# Substitutions in an antibody Fv against PCC1

The target was PCC1, a subunit of the EKC/KEOPS complex from Debaryomyces hansenii.

Target sequence: MTTQTITDEKLSHQVSINIPFESEKQASIACNSLSPDLILRSTELSVSCRSSDRNLICEFSGSSDRVIRVAISSVIDNLKTIIECMDEFDAKEDVIFTEA

Starting Fv: VH: EVQLVQSGAEVKKPGSSVKVSCKASGGTLEGYFVSWVRQAPGQGLEWMGGIVDLLDSINYAQKFQGRVTITADESTSTAYMELSSLRSEDTAVYYCARGEIFAPLIEIWGQGTLVTVSS VL: NFMLTQPHSVSESPGKTVTISCTRSSGSISRLYIYWYQQRPGSAPTTVIYRGKKRMSGVPDRFSGSIDSSSNSASLTISGLKTEDEADYYCQSVDHSLEIGVFGGGTKLTVL

Predicted starting complex, target first:
Amino acid sequence: MTTQTITDEKLSHQVSINIPFESEKQASIACNSLSPDLILRSTELSVSCRSSDRNLICEFSGSSDRVIRVAISSVIDNLKTIIECMDEFDAKEDVIFTEA
Amino acid sequence: EVQLVQSGAEVKKPGSSVKVSCKASGGTLEGYFVSWVRQAPGQGLEWMGGIVDLLDSINYAQKFQGRVTITADESTSTAYMELSSLRSEDTAVYYCARGEIFAPLIEIWGQGTLVTVSS
Amino acid sequence: NFMLTQPHSVSESPGKTVTISCTRSSGSISRLYIYWYQQRPGSAPTTVIYRGKKRMSGVPDRFSGSIDSSSNSASLTISGLKTEDEADYYCQSVDHSLEIGVFGGGTKLTVL
């Protein structure tokens, strides 16, 4: 358990975000489009995103509140872009995203 | 707005090293992905490596692994790229660049630093 | 790892529309991790499209980006071509397994 000796003690700040979508497909697309794996080589931050039913669940563990805030801000900005694109890929039009 | 200001042009001999600086003016480098990209004369863009100082994360392209060292100094909002064992093929314009924290993609480019390796 | 393939050059008349493709050789093309850069002769690149389709501030709305998952490609479309659009254009994506940025080979746009 080599990661627990270093990572758990250093990553003392934790935040979880649950984002509901209109469908399981949308939540899954959002989860797959986010690429938290790009930061796997960091001892300062751990981000995991998963879809469960219609929910996207993102869990952040970081060495400081500042690391967490920067990570959350980036995930949210990326999610806004993903949501803007989702109507192009669903068979069903999303009234919220396409009628503006 | 934020500008990335790089150190001036350099002329180097084969076998030596060069260290290029990149300072954020009107902003910061902390919390961003800072990339180094080069462009040999008449050629395309080539990603060399990058750093996310806030996350202690440094990544290098395999071609440069072992020759490139990327560092950052948060107190001066400055990043550095050092390339060692220079060859004539390393003659290029070297760019620093800044983008969002999770990916080595670019929103803001530095002005470039010409490094000439003369035989 | 993968490559991003762009046409070497494209040309079109002022006022017309051009599309520059960027095709990923393996693995699925990302909707967030496709960026487009413009480089005029003698100048540093500038970012024109980020996150696949968002325009950077100051970029005219005649520039647009798109993603086509079926052909595994991204496209930069420039309508109402102007002579100042003459430049080299690069796409970029990310190799997730190596956490590196990958550039396309670049496309020289000529406006005649």

The site comprised a helical face, running from target R66 past C85, and a neighboring stretch around target R41 to L45. The heavy chain covered the R66 end of that face and the light chain the C85 end. Binder residues are marked heavy or light, and numbering is sequential along each chain.

All structures and binding outcomes here were computed, not measured. Each design was made from and compared with the reference, the best design so far, initially the starting Fv.

## Heavy E30→Y/G31→A

Heavy E30→Y/G31→A was predicted to strongly disfavor complex formation. Heavy A31 packed against target V70, which glycine had only grazed, but heavy Y30 lay against target R66 without glutamate's salt bridge. Losing that charge pair may have mattered, although the pose also shifted.

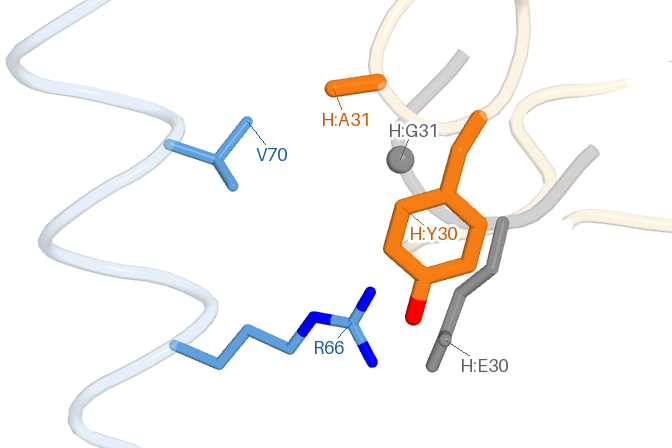
Heavy E30→Y/G31→A beside target R66 and V70, with old side chains gray, new ones orange and target residues blue. In every panel, a dashed line is a polar contact in that particular model; the description keeps to bonds found in a majority of the models.

## Heavy D56→K/E100→Q, light L32→Q/Y33→M

For the heavy D56→K/E100→Q, light L32→Q/Y33→M variant, predicted affinity held steady. Heavy K56 turned a like-charge approach to target E44 into a salt bridge but neared target K10, while heavy Q100 removed an acid beside target D77. Light Q32 left target T81 and I82 for S33, and light M33 made little contact. Lost packing may have offset better electrostatics.

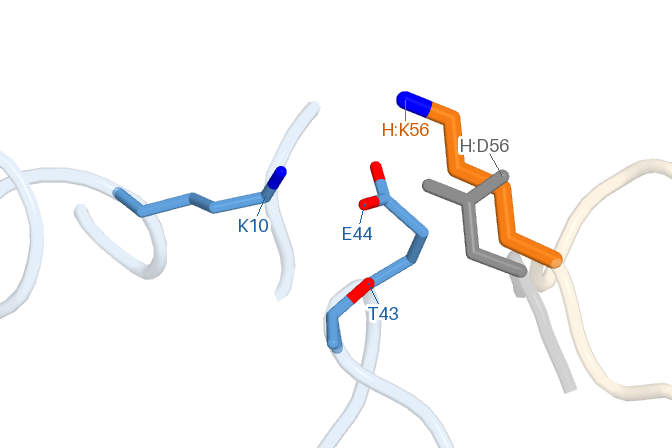
Heavy D56→K with target K10, T43 and E44.

## Heavy E30→S, light H96→S

Heavy E30→S with light H96→S probably left the modelled Fv binding less tightly. Heavy S30 replaced the salt bridge to target R66 with a hydrogen bond, while light S96 only brushed target L38. Less negative charge near the arginine was a possible cost in this background.

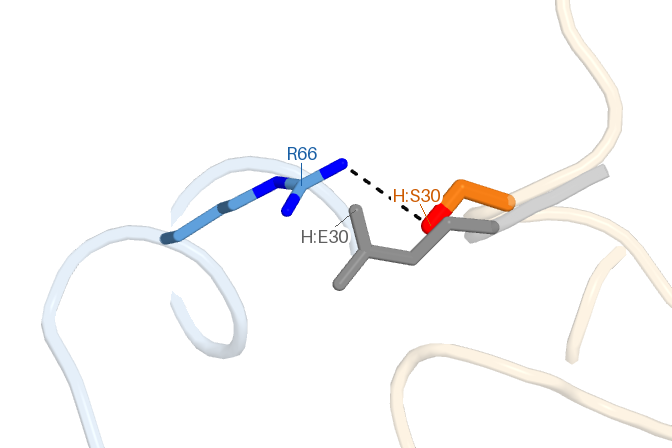
Heavy E30→S beside target R66.

## Heavy G31→M/E100→R

For predicted binding, heavy G31→M/E100→R was probably detrimental. Heavy M31 added packing against target R66 and V70, and heavy R100 hydrogen-bonded to target N78. However, light R51 lost its contacts with target D77 and N78, and heavy E74 its salt bridge to target R66, perhaps outweighing those gains.

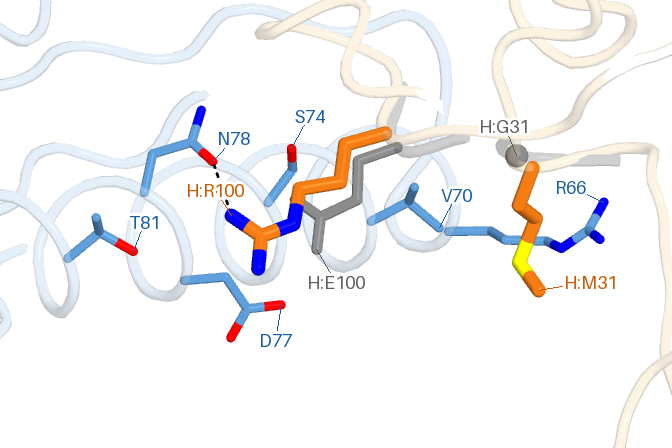
Heavy G31→M/E100→R with target R66, V70, D77 and N78.

## Heavy L54→K/F102→Y, light K54→G

What heavy L54→K/F102→Y with light K54→G did was sharply reduce predicted binding. Previously, heavy L54 had covered target V67 and V70, heavy F102 target A71, S74 and V75, and light K54 target T81. The new complex could not be modelled reliably, so a penalty for placing lysine against valines remained conjecture.

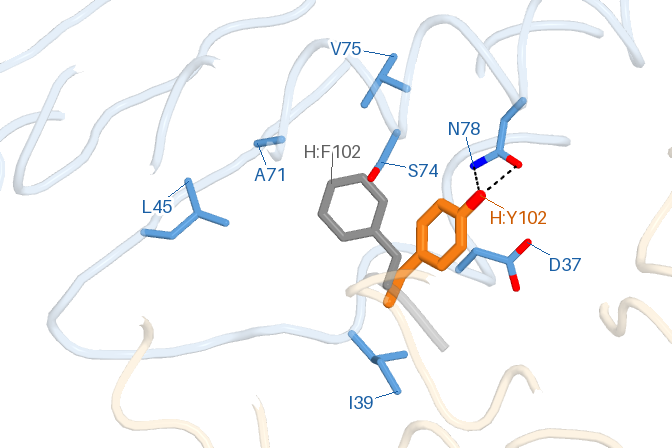
Heavy F102→Y with target A71, S74, V75 and nearby residues.

## Heavy G31→E/E100→D, light R31→I

Heavy G31→E/E100→D with light R31→I was predicted to favor complex formation, and this design became the reference. Heavy E31 formed a salt bridge with target R66 and packed against V70. The shorter heavy D100 hydrogen-bonded to target S74, whereas glutamate had sat near the like charge of target D77. Light I31 met target C85 instead of F89. Better placement of the acids plausibly helped, though no substitution was isolated.

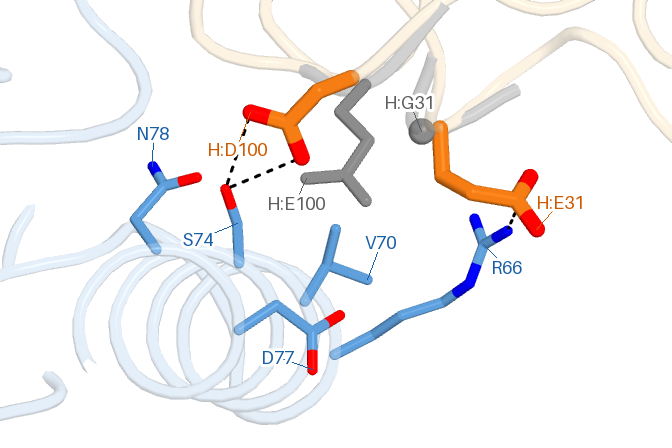
Heavy G31→E/E100→D with target R66, V70, S74 and D77.

## Light S30→H/Y33→G/K53→I/H96→S

For the light S30→H/Y33→G/K53→I/H96→S variant, computed affinity improved slightly, and all four were carried forward. Light I53 traded a salt bridge with target E88 for packing against target T81 and C85, a surface suited to a branched hydrophobe. Light S96 gained a hydrogen bond to target D37, while light H30 and G33 made little or no contact.

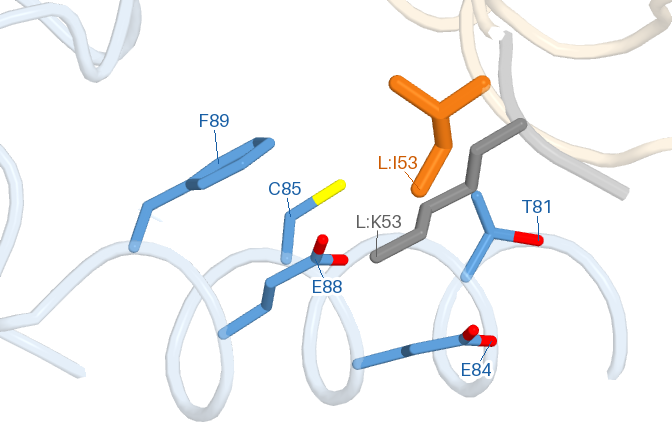
Light K53→I with target T81, C85 and E88.

## Light K54→N/S97→Y/E99→Q

Light K54→N/S97→Y/E99→Q left the modelled Fv binding about as tightly, and the reference stood. Light N54 hydrogen-bonded to target T81 and E84 in place of packing and a salt bridge. Light Q99 exchanged contacts with target L40 and R41 for a bond to the I39 backbone, and light Y97 scarcely reached the target. These exchanges apparently balanced.

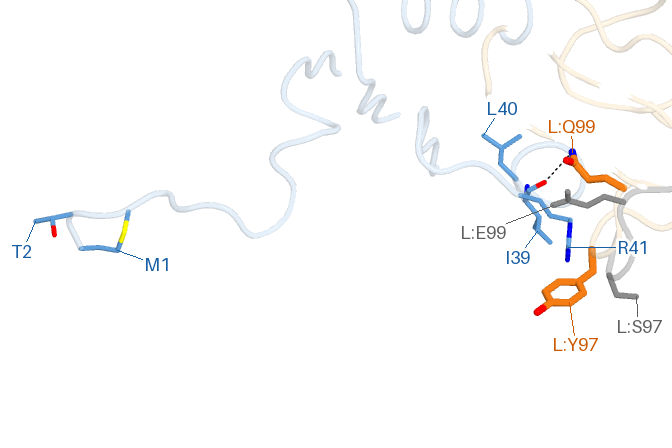
Light S97→Y/E99→Q with target I39, L40 and R41.

## Heavy S57→K, light S97→E

For predicted binding, heavy S57→K with light S97→E was neutral, and the pair was not kept. Heavy K57 reached the backbone of target R41 with a hydrogen bond that serine had lacked, while light E97 only skimmed that residue. Packing lost elsewhere against target L40 and V67 may have cancelled the gain.

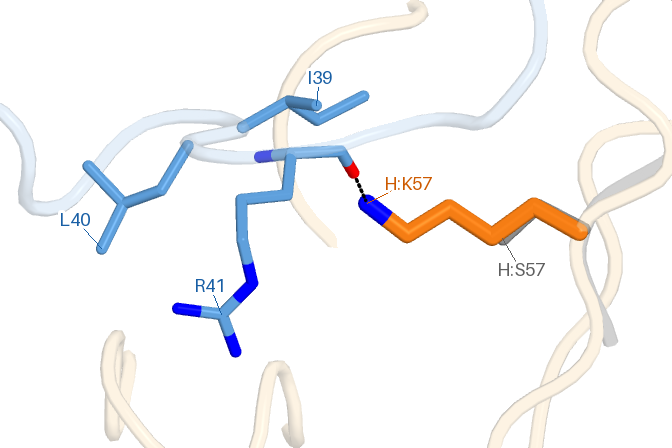
Heavy S57→K beside target I39, L40 and R41.

## Heavy F33→Y, light K54→S

Heavy F33→Y with light K54→S basically left computed binding as it was, and the reference stayed. Heavy Y33, like phenylalanine, hardly met target L40. Light S54 hydrogen-bonded to target T81 but gave up the salt bridge to E84, again suggesting that this bridge was replaceable.

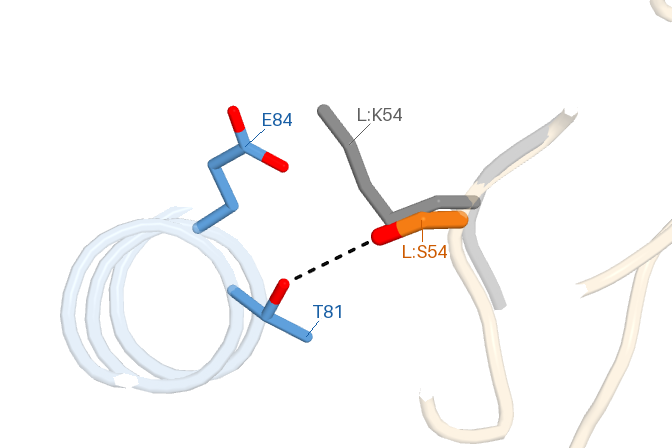
Light K54→S with target T81 and E84.

## Heavy E30→Q, light L98→V

Heavy E30→Q with light L98→V was predicted to leave complex formation unaffected and was not retained. Heavy Q30 held target R66 by a hydrogen bond instead of a salt bridge, perhaps tolerated because heavy E31 now supplied a neighboring charge. Light position 98 made no stable contact with either side chain.

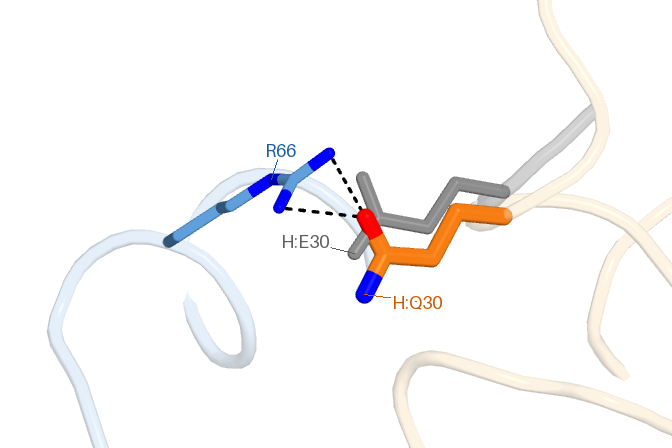
Heavy E30→Q beside target R66.

## Heavy F33→Y, light K54→R/S97→E

For the heavy F33→Y, light K54→R/S97→E variant, predicted affinity declined. Light R54 kept lysine's contacts and added target C85, while heavy Y33 and light E97 had no consistent partners. The pose shifted, however, and heavy E31 lost its salt bridge to target R66, a possible cause of the decline.

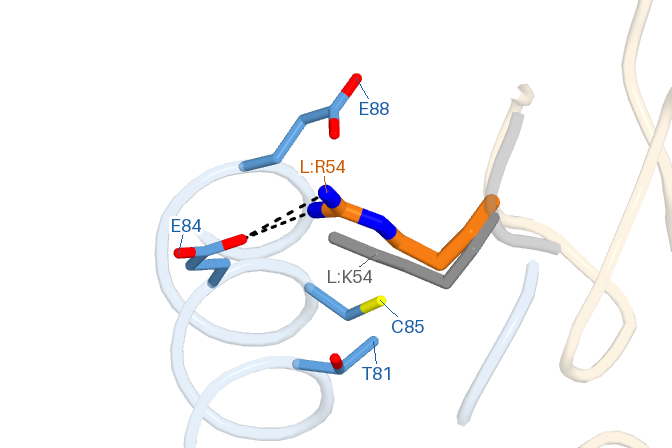
Light K54→R with target T81, E84 and C85, the old binder superimposed on the new pose.

## Heavy E31→W/L55→F/D100→T, light K54→N

Heavy E31→W/L55→F/D100→T with light K54→N left the modelled Fv binding far less tightly. Heavy W31 still covered target V70 but could not form a salt bridge with R66, and heavy T100 lost the hydrogen bond to target S74. Light N54 lost the bridge to target E84, whereas heavy F55 preserved most of leucine's contacts. The combined polar losses offered the likeliest explanation.

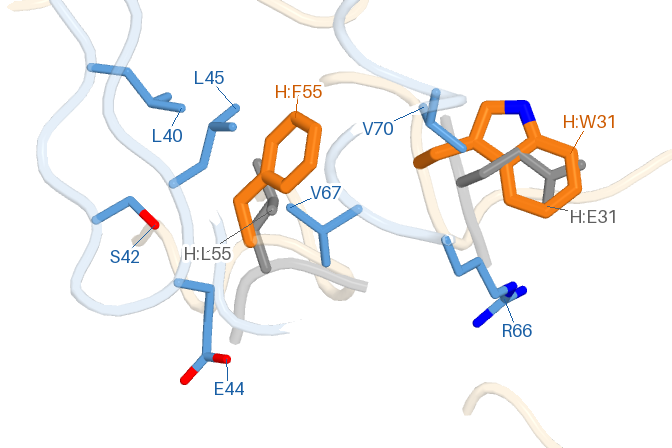
Heavy E31→W/L55→F with target L40, L45, R66 and V70.

## Heavy E30→S/S57→K

For predicted binding, heavy E30→S/S57→K was slightly beneficial, and this design became the reference. Heavy K57 lay along target L40 and R41, which serine had barely reached, and bonded to the R41 backbone. Heavy S30 offered target R66 only a hydrogen bond, but heavy E31 and E74 both formed salt bridges with it. Each substitution had appeared earlier without an overall gain, suggesting that context mattered.

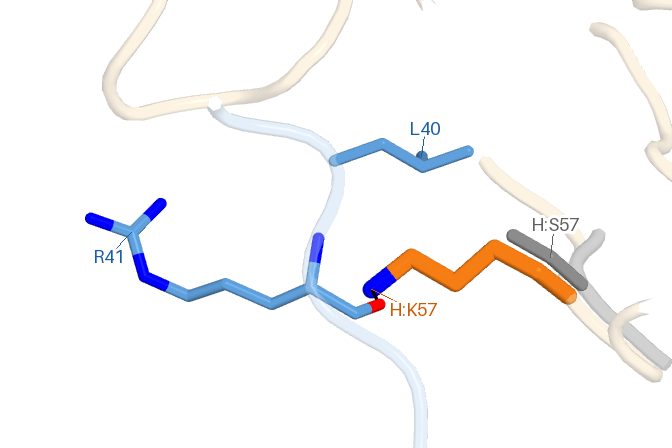
Heavy S57→K with target L40 and R41.

## Heavy E31→Y/L55→Y/I101→M, light S96→F

What heavy E31→Y/L55→Y/I101→M with light S96→F did was greatly reduce expected binding. Heavy Y31 lost the salt bridge to target R66, and heavy Y55 and K57 lost their hydrogen bonds to target S42 and R41, respectively. Extra packing, by heavy M101 against target A71 and S74 and light F96 against target P36 and D37, apparently could not compensate.

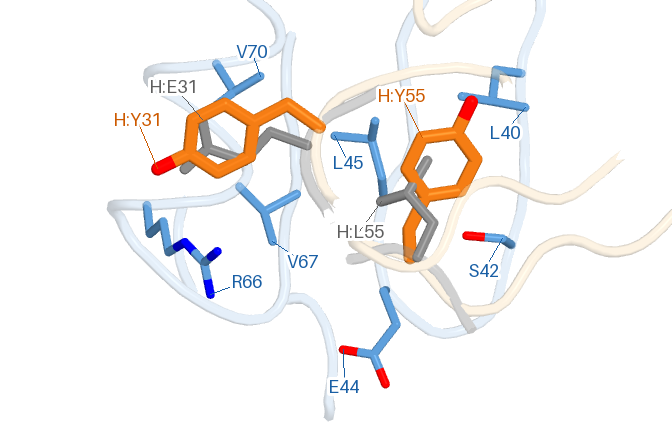
Heavy E31→Y/L55→Y with target S42, L45, R66 and V70.

## Heavy S30→D/I101→F/F102→Y, light H30→N

Heavy S30→D/I101→F/F102→Y with light H30→N was predicted to slightly disfavor complex formation. Heavy D30 formed a salt bridge with target R66 as heavy E74 lost its own. Heavy F101 extended its packing to target L45 and A71, heavy Y102 bonded to the target A71 backbone, and light N30 moved from target T98 to S33 and S35. The contacts did not clearly explain the decline.

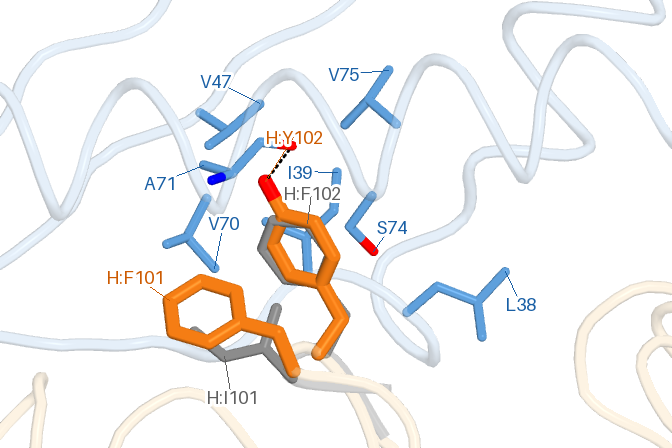
Heavy I101→F/F102→Y with target L38, V47, A71 and V75.

## Light S28→Y/H30→V/G33→E

For the light S28→Y/H30→V/G33→E variant, computed affinity held steady, leaving the reference unchanged. Light Y28 and V30 gave up packing against target T98, while light E33 reached target L38, which glycine had not. The T98 contacts thus appeared replaceable.

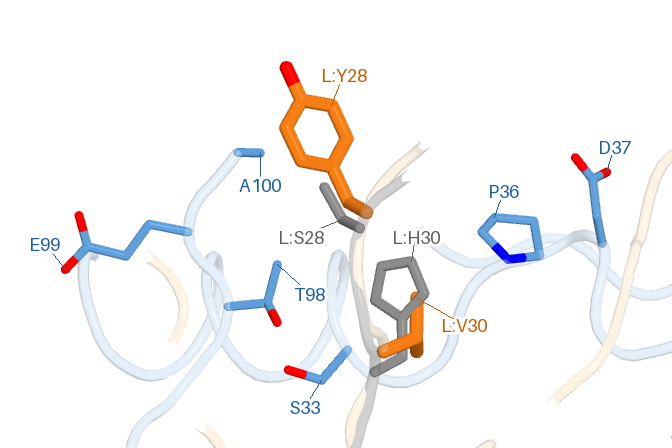
Light S28→Y/H30→V with target S33, P36 and T98.

## The final design

The best design carried heavy E30→S/G31→E/S57→K/E100→D and light S30→H/R31→I/Y33→G/K53→I/H96→S. Its interface was modelled with confidence, and its predicted binding was far better than that of the starting Fv.

Final Fv: VH: EVQLVQSGAEVKKPGSSVKVSCKASGGTLSEYFVSWVRQAPGQGLEWMGGIVDLLDKINYAQKFQGRVTITADESTSTAYMELSSLRSEDTAVYYCARGDIFAPLIEIWGQGTLVTVSS VL: NFMLTQPHSVSESPGKTVTISCTRSSGSIHILGIYWYQQRPGSAPTTVIYRGIKRMSGVPDRFSGSIDSSSNSASLTISGLKTEDEADYYCQSVDSSLEIGVFGGGTKLTVL

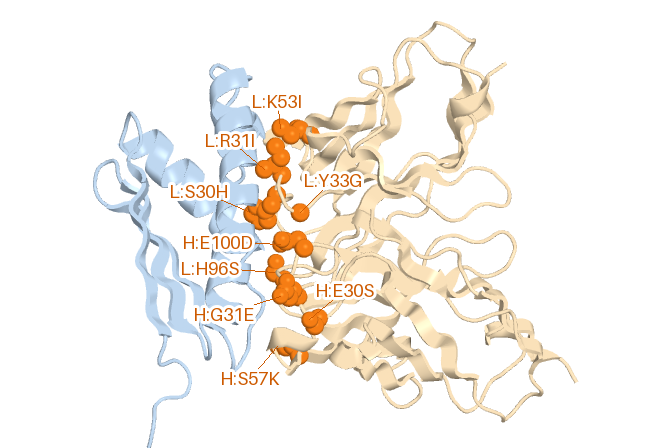
The final complex, with the target pale blue, the binder pale orange and side chains that differ from the start as orange spheres.

## What PCC1 wanted from a binder

Because substitutions came in groups, preferences at single positions remained inferences. The predictions favored an acid at heavy 31 facing target R66, after which a neutral hydrogen-bonding residue sufficed at heavy 30. They also favored a short aspartate at heavy 100 for target S74, with heavy L55 and K57 holding the target loop at S42 and R41.

Nonpolar side chains carried much of the remaining interface. Heavy L54 covered target V67 and V70, heavy F102 sat among target L38, L45, V47, A71 and V75, and light I31, L32 and I53 shared the surface around target T81, I82 and C85. Light R51 added hydrogen bonds to target D77 and N78, while light 54 tolerated smaller polar residues.

The predictions argued against combinations that put aromatics at heavy 30, 31 or 55, or lysine at heavy 54. Added bulk often brought new contacts, but the favored designs kept the charge pairing at target R66 and the hydrogen bonds along the loop.